A minibinder against an archaeal PUA domain-containing protein

The surface covered by the binder on this archaeal PUA domain-containing protein is assembled from helices, strands and the loops between them. The binder was a helical miniprotein of 75 residues, and each mutant was built on the running best and compared with it. Structures and outcomes alike were computed, so a prediction, not an assay, decided each verdict.

Target sequence: MSKDWSIRKRRPVRRKNIAPLLKELEESLQIDLSVDGAFLEMAEYGPWKMVFVDKIAKTVELKNEDDERFVFLTLRGLLDYPGSAKWIEVDHGAIPFLMNGADCMVAGVQAADENIEKGELVWIRDVTHKKPLAIGWSLLDGKEMASSTKGKGIKTLHWIGDELWEMEV

Starting binder: MTLEEKVRAFAQTEAGKAYYEIVKEIAEEKGIERAANNMFWVMLLVFGSSEAEELTDEEREKLVRAFLSGKFIYN

The starting design had no reliably placed pose on the target. All replacements below are in the binder, and every residue numbered above 75 belongs to the target.

The first mutant combined R34Y and L45F in helix 3, and predicted binding went down. A positive charge and a branched aliphatic side chain both gave way to aromatic rings. Neither parent nor mutant docked convincingly, so no contacts explained the loss.

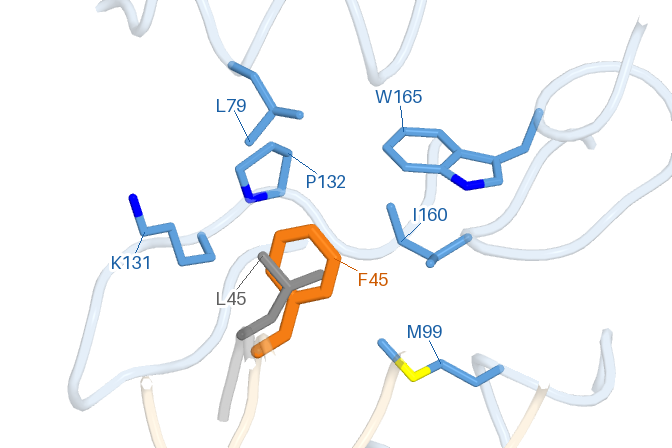
L45F near target L79, M99, K131 and W165, with the old side chain gray, the new one orange and target residues blue. In every panel, a dashed line is a polar contact in that particular model; the description keeps to bonds found in a majority of the models.

With W41R and L45F, the binder was predicted to hold the target less tightly. The same phenylalanine was now paired with a flexible cation replacing a large aromatic one helical turn away, and the pose remained uncertain.

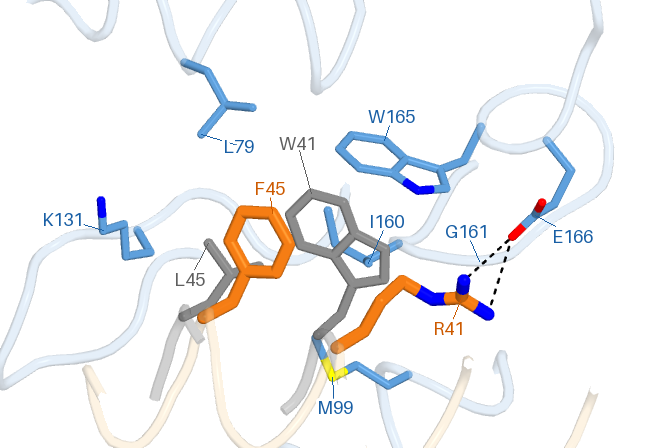
W41R and L45F near target L79, M99, W165 and E166.

The modelled engagement of the W41F and G48S mutant faded. Position 41 kept a smaller aromatic ring, while the loop after helix 3 lost a flexible glycine. Without a dependable pose, I could not tie either change to the interface.

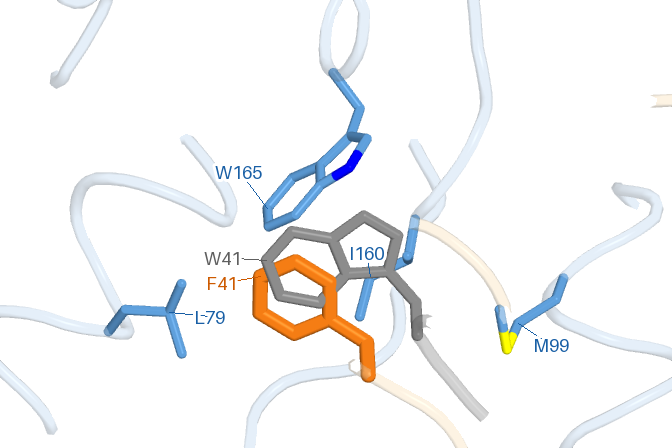
W41F near target L79, M99, I160 and W165.

The I22E and W41E mutant behaved in the prediction as a compromised binder. It put carboxylates at hydrophobic positions in helices 2 and 3. Such charges are costly to bury, though there was no trustworthy complex to show whether that happened.

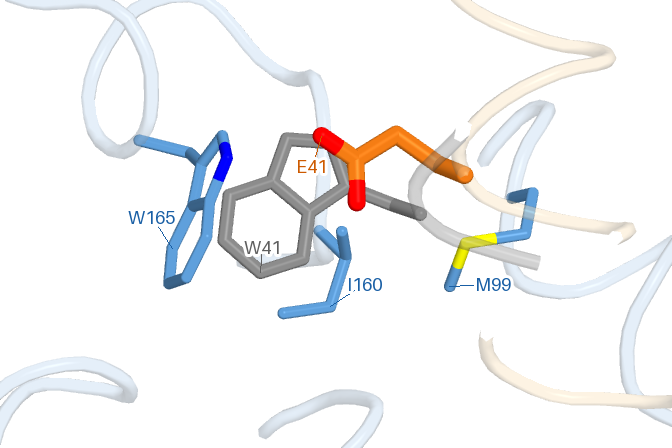
W41E near target M99, I160 and W165.

For W41R with F47W, the computed call was weaker binding. Arginine returned at 41, this time with a larger ring at the end of helix 3, and the binder still found no definite placement.

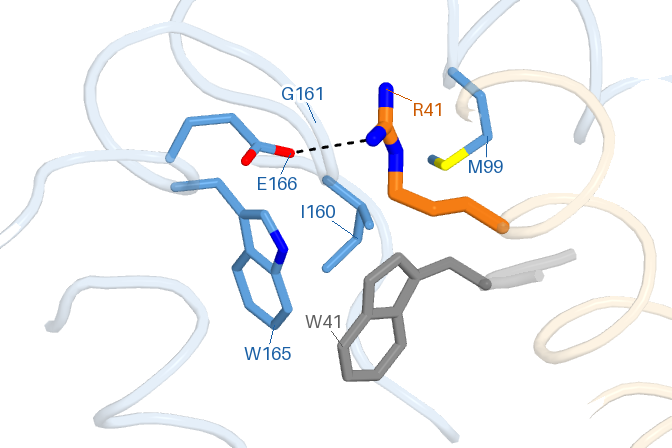
W41R near target M99, I160, W165 and E166.

With V42D and L45M, the binder was expected to bind less tightly. Aspartate added a charge and is a poor helix former, while methionine offered a more flexible hydrophobe. The docking stayed unresolved, and the starting design remained the running best.

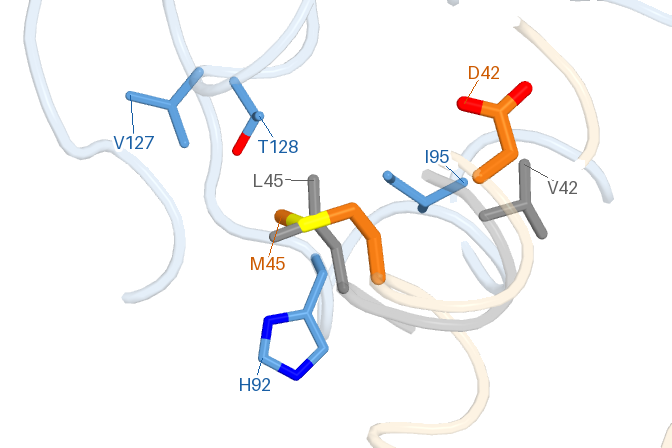
V42D and L45M near target H92, I95, V127 and T128, with the old binder laid onto the new pose.

The predicted engagement of the I22Q and V46I mutant intensified. A well-defined pose appeared, with binder Q22 in helix 2 lying against target F97 and N100, and binder I46 in helix 3 against target H92. Glutamine plausibly suited a partly polar patch, and isoleucine's extra carbon may have extended its reach, but their contributions could not be separated. Both were carried forward.

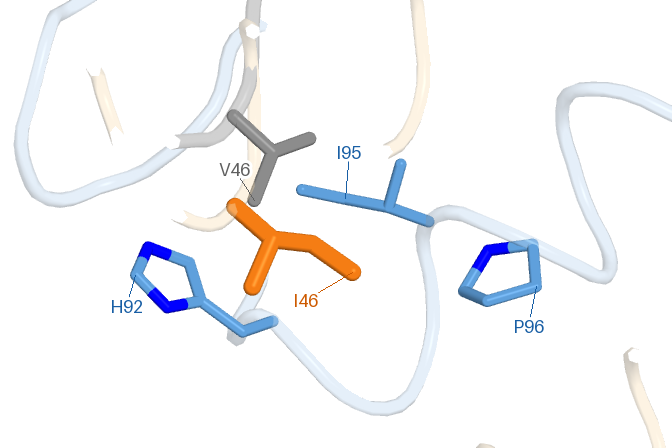
V46I near target H92, I95 and P96.

The R34K and L45P mutant was modelled as a poorer binder. Binder R34 had formed a salt bridge with target E166, and L45 had rested against target I95 and K131; now the pose was uncertain again. Lysine preserved the charge, so I suspected the proline, which interrupts a helix's backbone hydrogen bonds, without being able to clear the lysine.

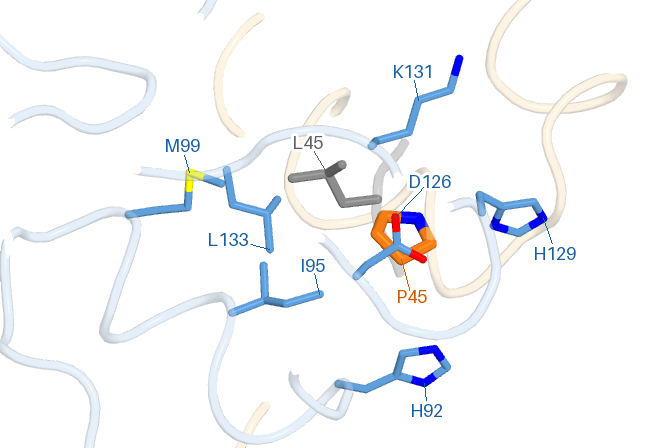
L45P near target H92, I95, K131 and L133.

For A15G with V42H, predicted binding was sharply down. Binder A15 in helix 2 had grazed target G93, and V42 had sat against target M99. The mutant had no clear pose. Glycine may have loosened the helix, and a larger, polar histidine may have fitted badly beside the methionine.

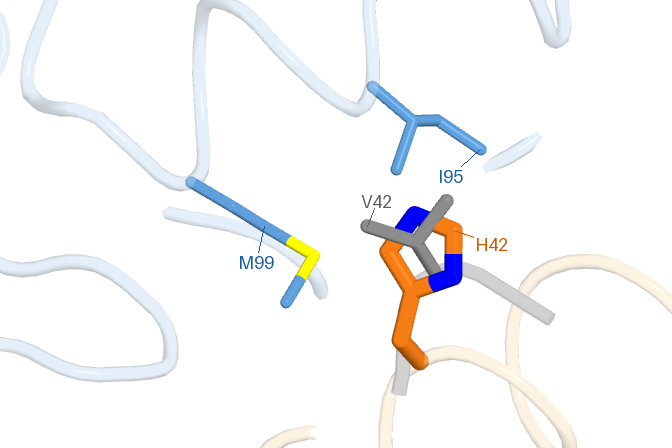
V42H near target I95 and M99.

With V42T and I46Q, the binder was computed to bind much less tightly. Both replacements added polarity where aliphatic side chains had met target M99 and H92, and the placement became unreliable. Threonine is about the size of valine, so any harm at 42 more likely came from its hydroxyl than from crowding.

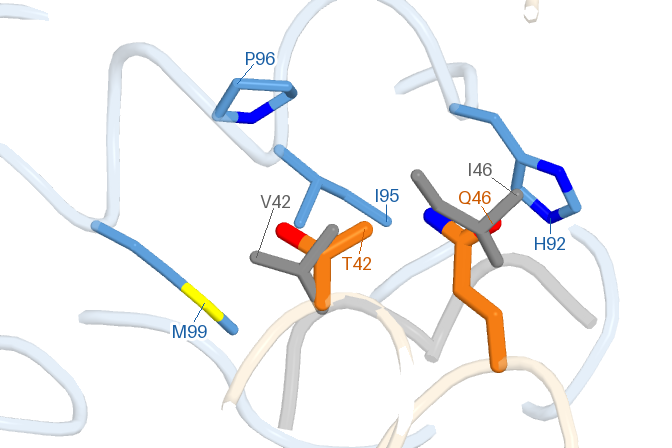
V42T and I46Q near target H92, I95, P96 and M99.

The modelled engagement of the L44Y and F47A mutant strengthened greatly. In helix 3, binder L44 had only brushed target H129, whereas Y44 lay against target L79 and K131, whose hydrocarbon portions can accommodate a ring. A47 skimmed H129 just as F47 had, suggesting that the ring there had added little.

Contacts shifted elsewhere too. Binder A15 and A18 settled against target P96, and Q22 gained a hydrogen bond to its backbone, while binder A18, Y19 and W41 lost their packing with target F97, P96 and M99, respectively. The gain may have reflected this wider reseating, and both replacements were kept.

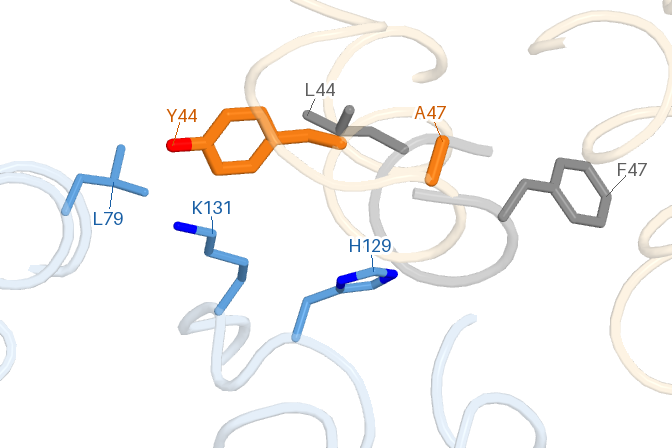
L44Y and F47A near target L79, H129 and K131.

The Q22S and Y44F mutant behaved as a severely compromised binder in the prediction, with no dependable pose. Serine was probably too short to reproduce glutamine's hydrogen bond to target P96 and its contact with N100. Phenylalanine kept the ring that had met target L79 and K131 but lacked the hydroxyl. Either loss could have mattered.

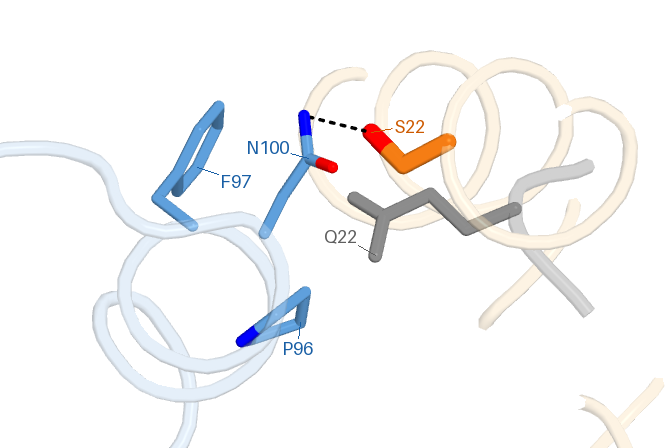
Q22S near target P96, F97 and N100.

For R34H with W41M, the computed call was far weaker binding. Binder R34 had made only glancing contact with target E166 in the running best, but W41 had nestled against target L79, I160 and W165. The mutant could not be placed reliably, perhaps because methionine covered that hydrophobic patch less well than a broad ring.

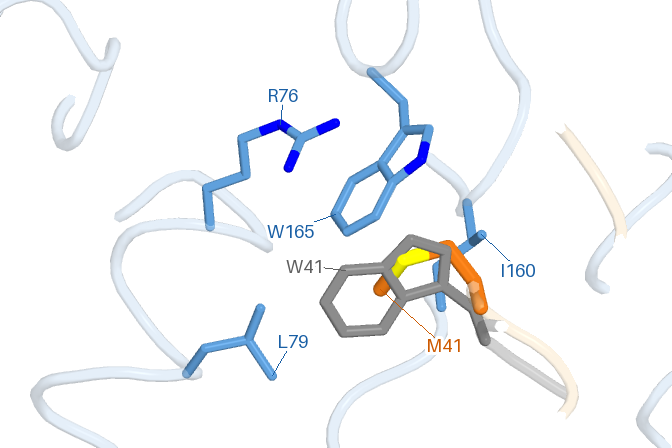
W41M near target L79, I160 and W165, with the mutant laid onto the earlier design's pose.

With A15S and R34K, the binder was predicted to hold on much less tightly, and its pose became indefinite. Binder A15 had fitted against target G93 and P96, where a hydroxyl might be unwelcome. The lysine altered only a marginal contact with target E166, though it could have shared the blame.

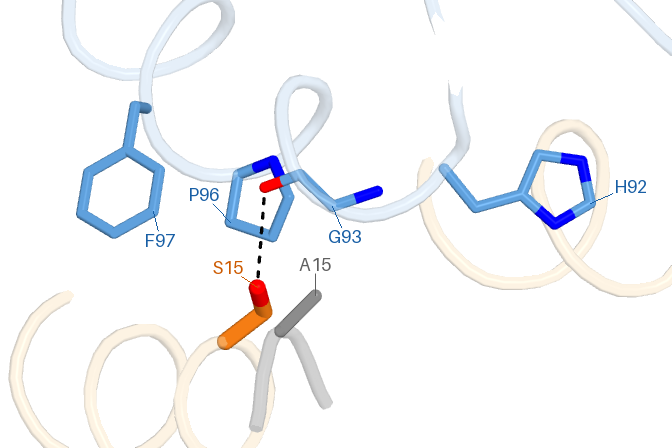
A15S near target H92, G93, P96 and F97.

The expected engagement of the A18Q and W41Y mutant rose steeply. Binder A18 had contacted target P96, and the longer Q18 reached F97 as well. Y41 retained tryptophan's packing with target L79, I160 and W165 and added a hydrogen bond to the backbone of target P132. Tyrosine seemed to suit a hydrophobic patch with a carbonyl at its edge, although the credit belonged to the pair. Both entered the running best.

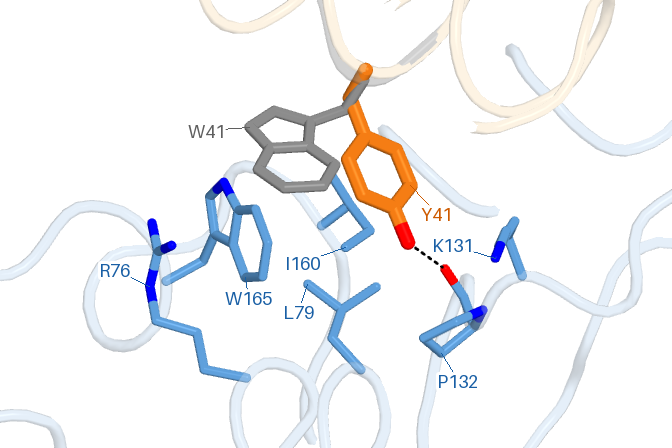
W41Y near target L79, P132, I160 and W165.

The R34K and V42I mutant was modelled as a much weaker binder, despite two conservative replacements. By now binder R34 both lay against target E166 and formed a salt bridge with it; K34 kept only the bridge. I42 still met target M99, but binder F10 and I46 lost their contacts with target I95 and H92. The extra bulk may have nudged the helices away, though these modest changes did not fully explain so large a drop.

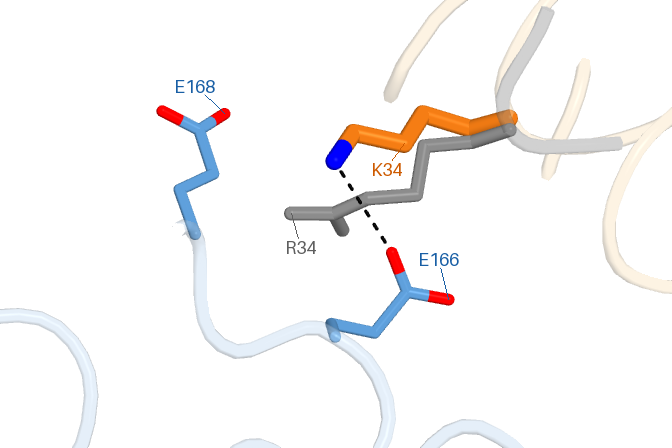
R34K near target E166 and E168.

For L45V with A47M, predicted binding was down. Binder L45 had touched target I95, D126, K131 and L133 and made a backbone hydrogen bond to H92, whereas V45 retained only K131. Binder F10 also lost target I95, and M47 merely brushed H129, as alanine had. The shorter valine probably left its site underfilled.

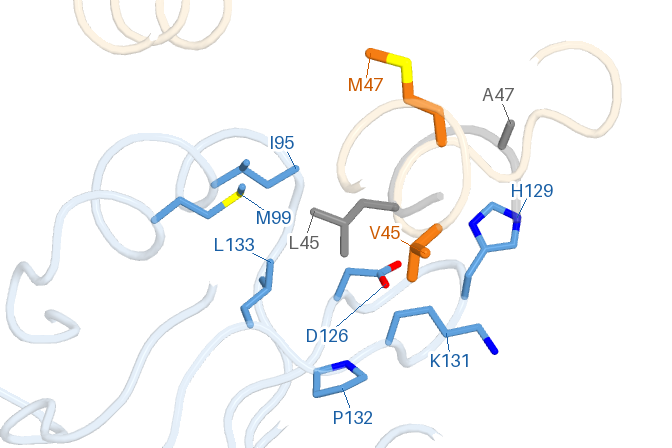
L45V and A47M near target I95, D126, H129, K131 and L133.

With A15R and Y41L, the binder was computed to bind far less tightly, and no convincing pose remained. Arginine was probably too large for alanine's place against target G93 and P96. Leucine lacked both the ring that had covered target L79, I160 and W165 and the hydroxyl available to bond with P132.

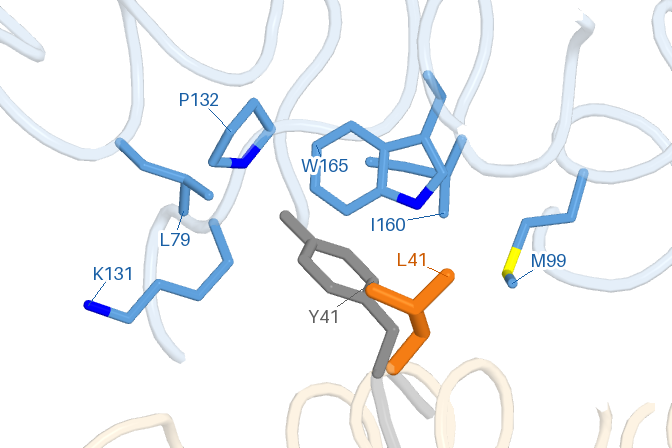
Y41L near target L79, P132, I160 and W165, with the mutant laid onto the earlier design's pose.

The best design overall carried A18Q, I22Q, W41Y, L44Y, V46I and F47A. It had a confidently modelled interface and was predicted to bind far better than the start.

Final binder: MTLEEKVRAFAQTEAGKQYYEQVKEIAEEKGIERAANNMFYVMYLIAGSSEAEELTDEEREKLVRAFLSGKFIYN

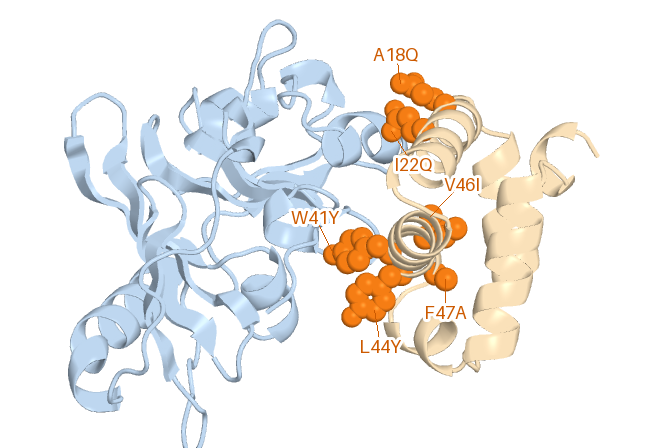
The whole final complex, with the target pale blue, the binder pale orange and side chains that differ from the start as orange spheres.

On this target, the predictions favored a largely hydrophobic face on binder helix 3. That meant tyrosine at 41 to cover target L79, I160 and W165 and bond to P132, tyrosine at 44 against L79 and K131, and leucine at 45 reaching I95, D126, K131 and L133. Valine at 42 and isoleucine at 46 met target M99 and H92. At the margins, binder R34 paired with target E166, alanine sufficed at 47, and binder G48 made a backbone hydrogen bond to target H129.

Along the target helix bearing P96, the predictions favored a small alanine at binder position 15 and glutamines at 18 and 22, long enough to pack and, at 22, to bond to the backbone. Binder F10 in helix 1 added a contact with target I95. They disfavored mutants with nonaromatic residues at 41, polar or larger ones at 42, proline or valine at 45, serine at 22, or departures from A15 and R34. Because replacements always came in pairs, each of these single-position preferences remains an inference.